A tryptophan near the C-terminus is the most distinctive residue of the binding site on this target, a MarR-family DNA-binding transcriptional regulator from Kaistia soli. The site also includes hydrophobic helical surfaces, several basic side chains and a loop containing proline and glycine. The binder is a helical miniprotein of 69 residues. All structures and effects on binding described here are computed, and none has been measured.

Target sequence: MPPHNDDAMNAHDPLIGALLRAPAHAIHRRVIGELNAAGFKELRLPHVPVLQFPGPDGVRPAVLAERTGMSKQAINQLLRSLETTGYITRSDVEGDGSARVIRFTKRGHAAFRRIVEIQREIERDWRAELGAADFATLKSLLLRAWGNPRLS

Starting binder sequence: MEETLVEKLIKAIRNDDDEELRKAWKEMVENPEKFREELIERVKKGIDFDDDAAYAINLFAFYQFLNKP

Backbone model:
């Protein structure tokens, strides 16, 4: 009996990787759907890894590729899409004329602000379903894992 | 008495203060464990429920923790 997109591990006793990946994927699909409904119609699931804030000084495409684990070709394709549809720009860093960096436009920032709002709605739904205490525990445990070099 | 890293970031965003944003951003990049501990504490205390605070925190969180090389 073959697994679907995620793998066979969901069949019996899913391990922590599958337990984390499936809900995360469902969250991202909901975020993209609601973001599209809110007027950001160009955004798709593949954009999720690159919709990171590049920092106040911007980020070079090569650094973004390294951060996401994507090839330079894949990153550049997604970045061109985002640039053409008005979410990012490419610019020189003030005072360093040789560097070109990716920055969010106002539309990019607006989209990211809406993403945060949608995720807060999702967290409200999860809190209601799981219970406030259990959800807070879940978030605390994930935060302990998230920035913990002993677990990565 | 002491302002946390997260609080500095939130204030810079609310005030539209680019210089404070850059300072806070640099400090957080240099102190990722302190930022994580502050987030855990806020979750435990139930702090972090307005949109500006959530925006500010997640602005950095996506940058820092999705792609650590």
């Amino acid at each position: 009996m073959p697994p679907h997109n995620d793998d066979a591990m969901n069949a019996h006793d899913p391990l922590i990787g599958a337990l984390l990946r499936a809900p995360a994927h469902a969250i991202h699909r909901r975020v993209i759907g609601e973001l599209n409904a809110a007027g950001f119609k160009e955004l798709r699931l593949p954009h999720v890894p690159v919709l990171q804030f590049p920092g106040p000084d911007g980020v070079r495409p090569a650094v973004l590729a390294e951060r996401t684990g994507m090839s330079k070709q894949a990153i550049n394709q997604l970045l061109r899409s985002l640039e053409t549809t008005g979410y990012i720009t490419r610019s020189d860093v003030e005072g360093d004329g040789s560097a070109r960096v990716i920055r969010f436009t106002k539309r990019g920032h607006a989209a990211f602000r809406r993403i945060v709002e949608i995720q807060r709605e999702i967290e409200r739904d999860w809190r209601a379903e799981l219970g406030a205490a259990d959800f807070a525990t879940l978030k605390s445990l994930l935060l302990r894992a998230w920035g913990n070099p002993r677990l990565s | 008495m002491e302002e946390t890293l997260v609080e500095k970031l939130i204030k810079a965003i609310r005030n539209d203060d680019d210089e404070e944003l850059r300072k806070a951003w640099k400090e957080m990049v240099e102190n990722p464990e302190k930022f994580r501990e502050e987030l855990i504490e806020r979750v435990k205390k139930g702090i972090d429920f307005d949109d500006d605070a959530a925006y500010a925190i997640n602005l950095f969180a996506f940058y820092q923790f999705l792609n650590k090389p």

Every mutation is in the binder. Each variant is built on and compared with the current lead, initially the starting design.

## Variant 1: W25Y, Y55E, F65E

These mutations replace three aromatic residues. Trp25 lies against the target loop at Phe53, Gly55 and Pro56. In binder helix 4, Tyr55 hydrogen-bonds to target His109 and covers Phe112 and Arg113, while Phe65 meets target Trp146 and Gly147.

The modelled interface deteriorates sharply, and no reliable binding arrangement emerges. Placing charges against two largely nonpolar patches is a plausible cause, although the three effects cannot be separated.

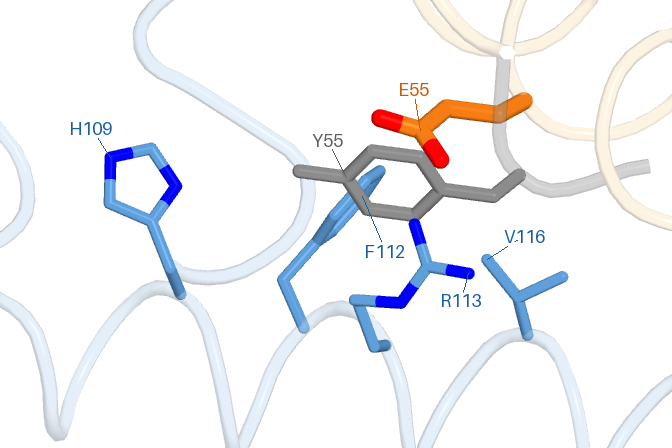
Y55E is shown with target His109, Phe112, Arg113 and Val116, with the old side chain gray, the new one orange and target residues blue. Here and below, any dashes link polar atoms that lie close in one sampled model; the description keeps to bonds found in a majority of the models.

## Variant 2: L39V, Y55I, L66T

Leu39, in helix 3, contacts target Leu143 and Trp146. Tyr55 spans target His109, Phe112 and Arg113, and Leu66 rests on target Gln52.

Predicted affinity decreases, and the binder's placement is uncertain. All three replacements are smaller and β-branched, so they may both pack less fully and favor the helices less.

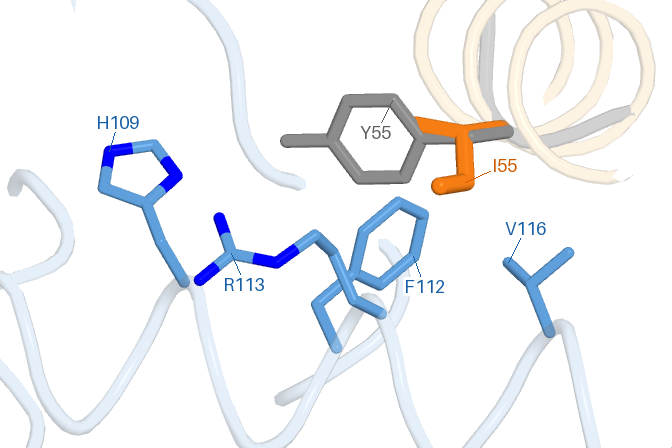
Y55I is shown beside target His109, Phe112, Arg113 and Val116.

## Variant 3: K44N, Y55V

K44N removes a positive charge in helix 3 that sits close to target Arg144. Y55V removes the ring lying over target Phe112 and Arg113, along with its hydrogen bond to His109.

The pair is expected to reduce affinity, and again no dependable complex is obtained. Relieving charge repulsion should be harmless, so suspicion falls on the loss of Tyr55, which is common to all three variants so far.

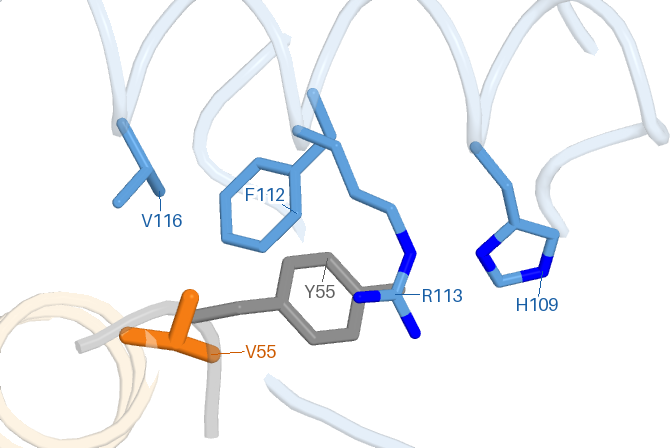
Y55V is drawn against target His109, Phe112, Arg113 and Val116.

## Variant 4: N58M, F62N, N67Y

All three positions are in helix 4. Asn58 touches target Val116, Phe62 contacts target Phe112, and Asn67 hydrogen-bonds to target Gln52 while resting on Arg67.

The modelled interface improves, and this variant becomes the current lead. Met58 gives target Val116 a nonpolar partner. Asn62 hydrogen-bonds to the backbone of target Gln52 and touches Phe53, while Tyr67 reaches target Val63. The gain may reflect a better match of polar and nonpolar groups along the helix, but no single mutation can be credited.

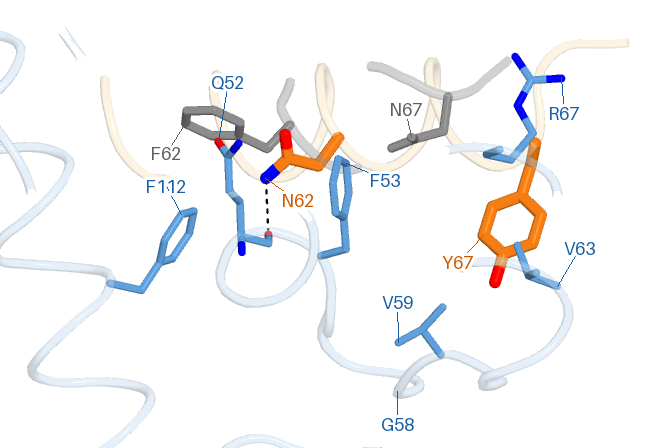
F62N and N67Y are shown among target residues including Gln52, Phe53, Val63, Arg67 and Phe112.

## Variant 5: L21Y, A54I, I57E

Leu21, in helix 2, contacts target Pro56. In helix 4, Ala54 touches target Arg120 and Ile57 has no consistent partner.

Predicted affinity is essentially unchanged, and the mutations are not kept. Tyr21 stays on Pro56, and Ile54 adds contact with target Val116. Glu57 forms a salt bridge with target Lys139 but also approaches Glu123. That repulsion, together with lost helix 3 packing on target Leu143 and Trp146, may offset the additions.

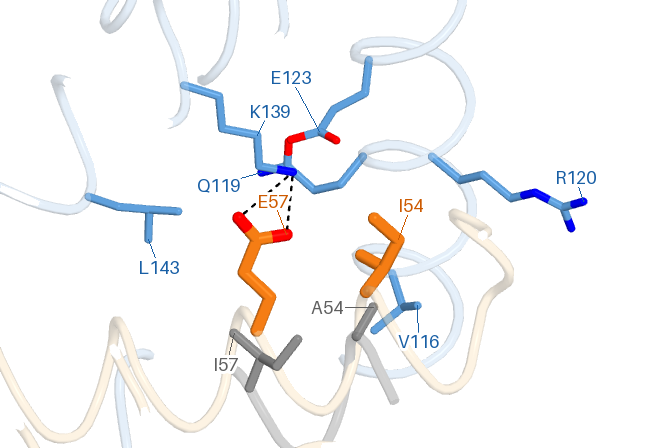
A54I and I57E are shown near target Val116, Arg120, Glu123 and Lys139.

## Variant 6: L39M, Y55V

In the current lead, Leu39 contacts target Trp146, and Tyr55 covers target Phe112, Arg113 and Val116.

The modelled interface deteriorates. Met39 touches target Leu143 instead of Trp146, and binder Asn62 loses its hydrogen bond to the target backbone. Val55 retains all three neighbors, so the identity of its partners does not explain the decline. A valine may simply cover too little of this surface.

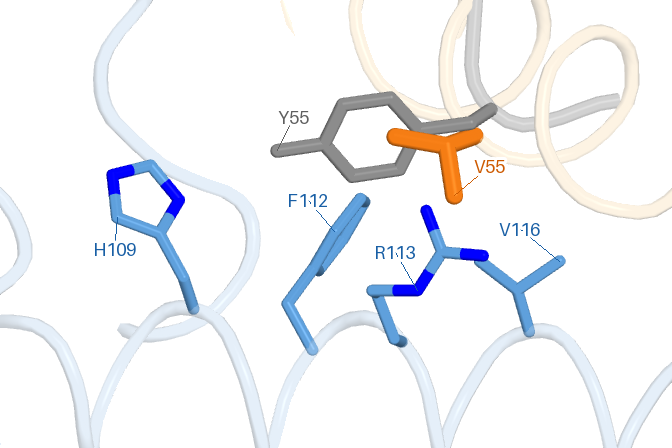
Y55V is shown with target His109, Phe112, Arg113 and Val116.

## Variant 7: D51N, F65E, L66A

Asp51, early in helix 4, forms a salt bridge with target Arg120 and lies near Glu117. At the other end of the helix, Phe65 and Leu66 both contact target Phe53 and Arg67, and Leu66 also reaches Val59 and Val63.

These mutations are expected to reduce affinity. Asn51 replaces the salt bridge with a hydrogen bond, Glu65 hydrogen-bonds to target Gln52, and Ala66 retains only Arg67. The new polar contacts probably fail to compensate for the lost hydrophobic packing and ion pair.

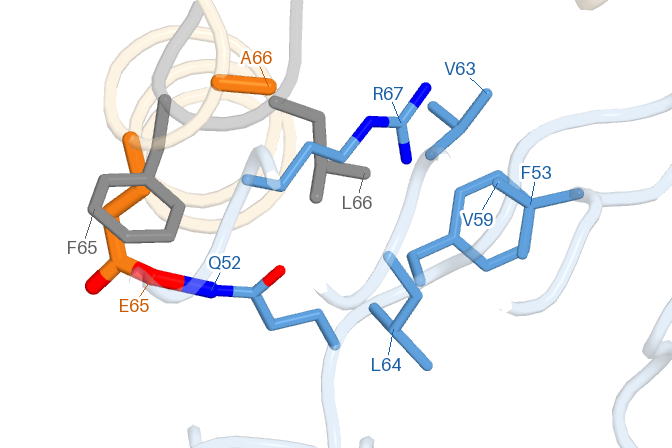
L66A and F65E are shown with target Gln52, Phe53, Val59, Val63 and Arg67.

## Variant 8: F49Q, Q64M, K68G

Phe49, in the loop before helix 4, hydrogen-bonds through its backbone to target Arg120. Gln64 has no regular partner, and Lys68, in the tail, touches target Gly147 and hydrogen-bonds to its backbone.

Predicted affinity increases, and all three mutations enter the current lead. Gln49 preserves the backbone bond and adds contact with target Arg127. Met64 settles against target Trp146 and Gly147, and the Gly68 backbone bonds to target Arg67. Methionine suits an indole surface and glycine may let the tail turn, although their contributions are not isolated.

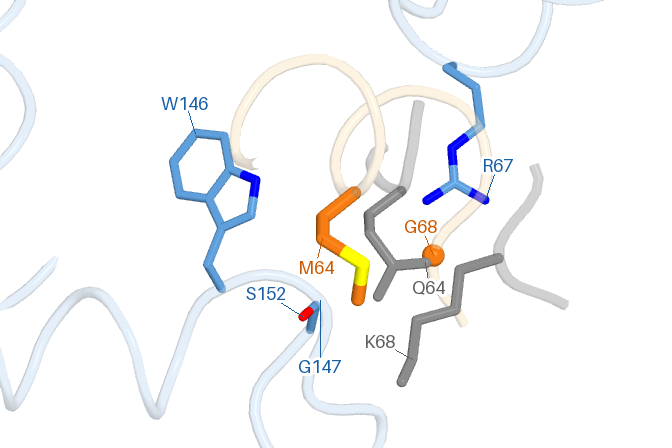
K68G and Q64M are shown with target Arg67, Trp146, Gly147 and Ser152.

## Variant 9: L39F, I40Y, Y67T

Leu39 and Ile40 both contact target Leu143, and Ile40 also meets Arg144. Tyr67 lies on target Val63.

The modelled interface deteriorates, and the binder shifts position. Phe39 adds target Trp146, but Tyr40 loses Arg144, and Thr67 only grazes target Gln52 and Trp146. Binder Arg36 also loses its hold on Leu143. Two new rings may crowd helix 3 while threonine leaves Val63 uncovered.

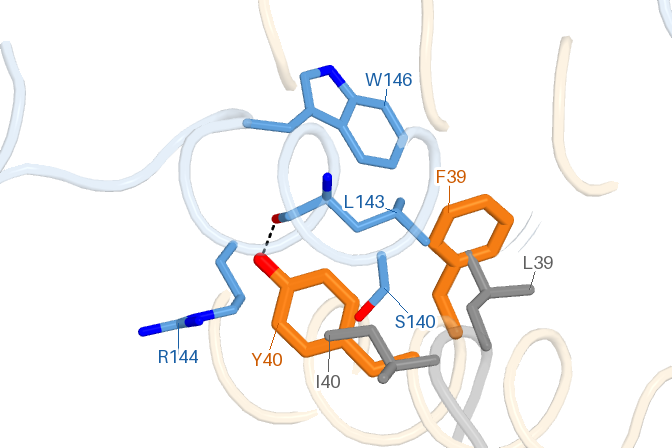
I40Y and L39F are shown against target Ser140, Leu143, Arg144 and Trp146.

## Variant 10: D48N, L66I

Loop residue Asp48 forms a salt bridge with target Lys139 but lies near Glu123. Leu66 contacts target Phe53, Val59 and Val63, and its backbone bonds to Arg67.

Little change in affinity is expected, so the current lead stands. Asn48 has no lasting contact, and losing an attraction and a repulsion together may balance out. Ile66 lies against target Gln52 and Arg67 instead, while binder Asp52 gains a salt bridge with target Arg113.

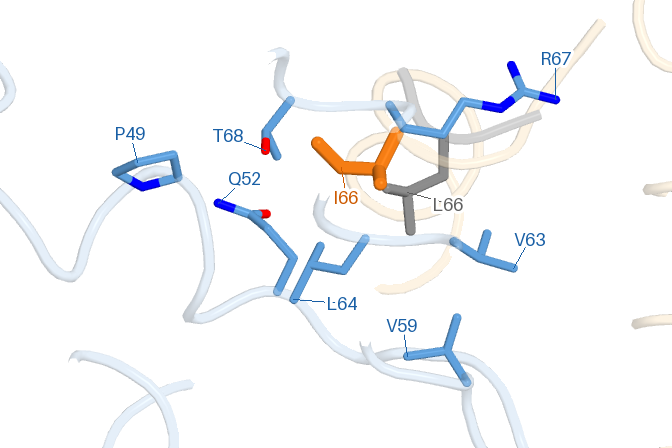
L66I is shown among target residues including Gln52, Val59, Val63 and Arg67.

## Variant 11: L39M, Y67F

Leu39 rests on target Leu143, and Tyr67 on target Val63.

Predicted affinity holds level, and neither mutation is adopted. Met39 only brushes Leu143, while Phe67 contacts both target Val59 and Val63, suggesting that the ring matters more than the hydroxyl. The tolerance of L39M here also points to Y55V as the liability in variant 6, although the backgrounds differ.

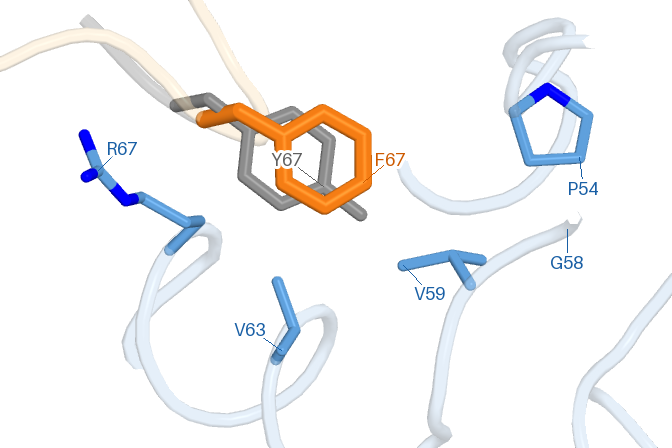
Y67F is shown near target Pro54, Val59, Val63 and Arg67.

## Variant 12: M64F, F65L, G68P

Met64 contacts target Trp146 and Gly147, and Phe65 lies on target Arg67 and Thr68. The backbones of Phe65 and Gly68 both hydrogen-bond to that arginine.

The combination is expected to reduce affinity. Phe64 finds no stable partner, and Leu65 keeps its backbone bond but packs against target Trp146 instead. Pro68 touches Arg67 without bonding to it. The stiffer side chain at 64 and constrained backbone at 68 may fit this region poorly.

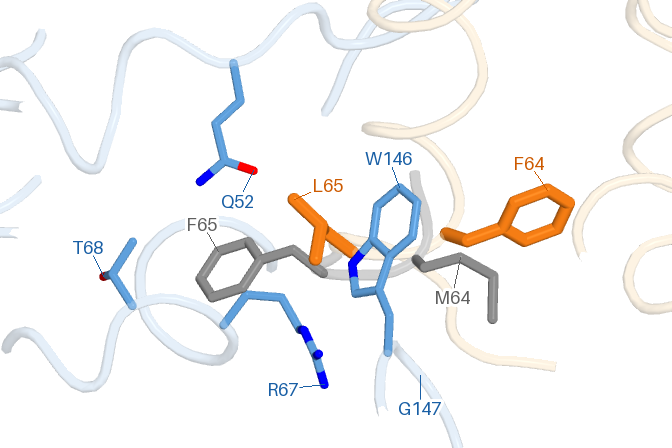
F65L and M64F are shown with target Gln52, Arg67, Thr68, Trp146 and Gly147.

## Variant 13: D48N, F60M, P69K

Asp48 pairs with target Lys139 near Glu123, and Phe60, in helix 4, contacts target Leu143. The terminal Pro69 lies on target Gly147 and Pro149.

Predicted affinity decreases. Neither Asn48 nor Met60 keeps a consistent contact, and Lys69 makes only glancing contact with the proline's former partners. Because D48N was tolerated in variant 10, reduced packing at positions 60 and 69 is the likelier cause.

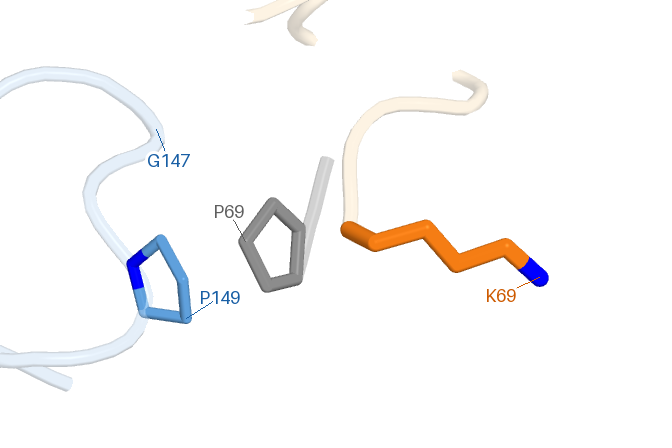
P69K is shown beside target Gly147 and Pro149.

## Variant 14: Q49W, P69D

Gln49 touches target Arg127 and bonds through its backbone to Arg120. Pro69 contacts target Gly147 and Pro149.

The modelled interface deteriorates. Trp49 keeps only the backbone bond, Asp69 disengages, and binder Arg22 loses its salt bridge with target Asp57. Together with variant 13, this suggests that the uncharged target patch suits proline better than a charged residue, though position 69 is never changed alone.

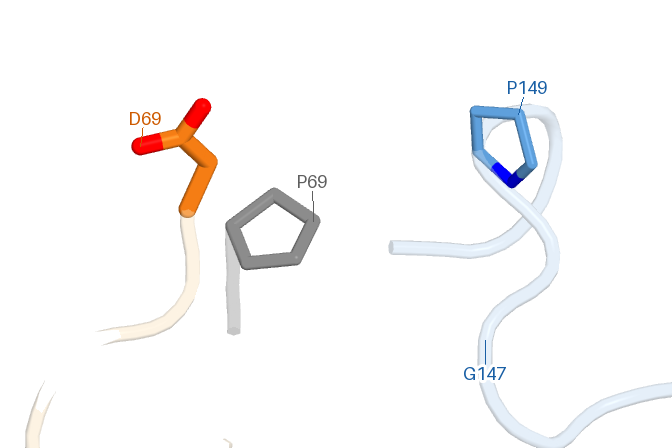
P69D is shown beside target Gly147 and Pro149.

## Variant 15: I40F, L59Y, F60K

Ile40 contacts target Leu143 and Arg144, Leu59 meets target Phe112, and Phe60 also rests on Leu143.

Predicted affinity decreases steeply, and the binder cannot be placed with confidence. Larger rings at 40 and 59 may not fit, and Lys60 introduces a positive charge where a hydrophobic contact stood. Any of these could contribute.

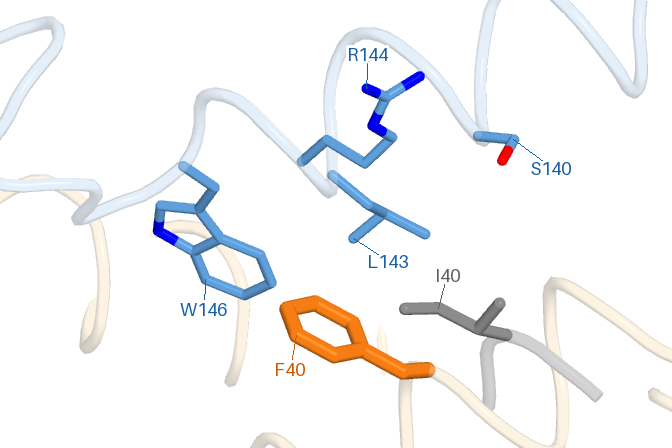
I40F is shown with target Ser140, Leu143, Arg144 and Trp146.

## Variant 16: K44E, I57E

Lys44 sits close to the like-charged target Arg144, and Ile57 makes marginal contact with target Lys139.

The pair is expected to enhance affinity, and it is carried forward. Glu44 turns a repulsion into a salt bridge with Arg144. Glu57 pairs with Lys139 in place of binder Asp48, though it lies near target Glu123. I57E was also part of the neutral variant 5, so the charge reversal at 44 is the likelier source of the gain, but neither is tested alone.

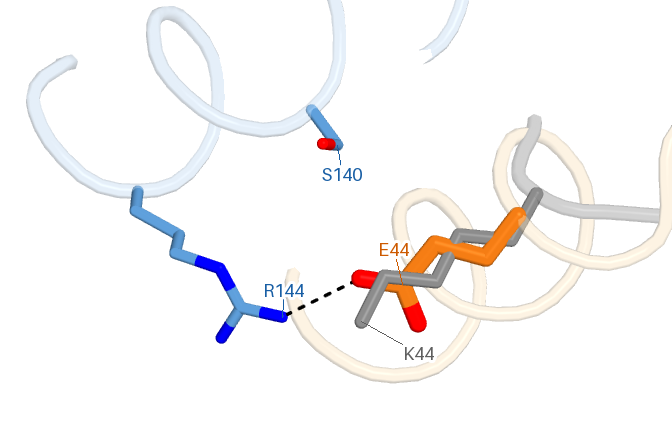
K44E is shown with target Ser140 and Arg144.

## The resulting design

Variant 16 is the best design overall. It carries K44E, F49Q, I57E, N58M, F62N, Q64M, N67Y and K68G. Its interface is modelled with confidence, and its predicted affinity is far above that of the starting design.

Final binder sequence: MEETLVEKLIKAIRNDDDEELRKAWKEMVENPEKFREELIERVEKGIDQDDDAAYAEMLFANYMFLYGP

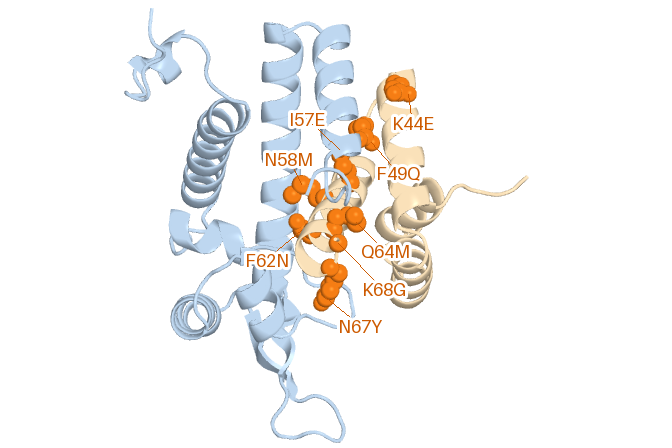
The final complex is shown with the target pale blue, the binder pale orange and the side chains that differ from the start as orange spheres.

## What the target asks of a binder

The predictions favor a largely hydrophobic face on binder helix 4. Tyr55, Met58 and Leu59 cover the surface around target Phe112 and Val116, with a small polar Asn62 beside target Gln52. Further along, they favor methionine at 64 for target Trp146, phenylalanine at 65 for target Arg67 and Thr68, and an aliphatic residue at 66 and an aromatic ring at 67 for the region around target Val63. Gly68 offers its backbone to target Arg67, and Pro69 rests on target Gly147.

In helix 3, the favored designs keep aliphatic side chains at 39 and 40 against target Leu143. Around these patches, they place acidic residues opposite the target's basic ones: Glu44 with Arg144, Asp51 with Arg120 and Glu57 with Lys139. Binder Trp25 and Arg22 hold the target loop at Pro56 and Asp57.

The predictions disfavor replacing Tyr55 with a smaller residue, putting a ring at 40, introducing charge at 60, 65 or 69, and placing proline at 68. Each preference is inferred from mutations made in combination.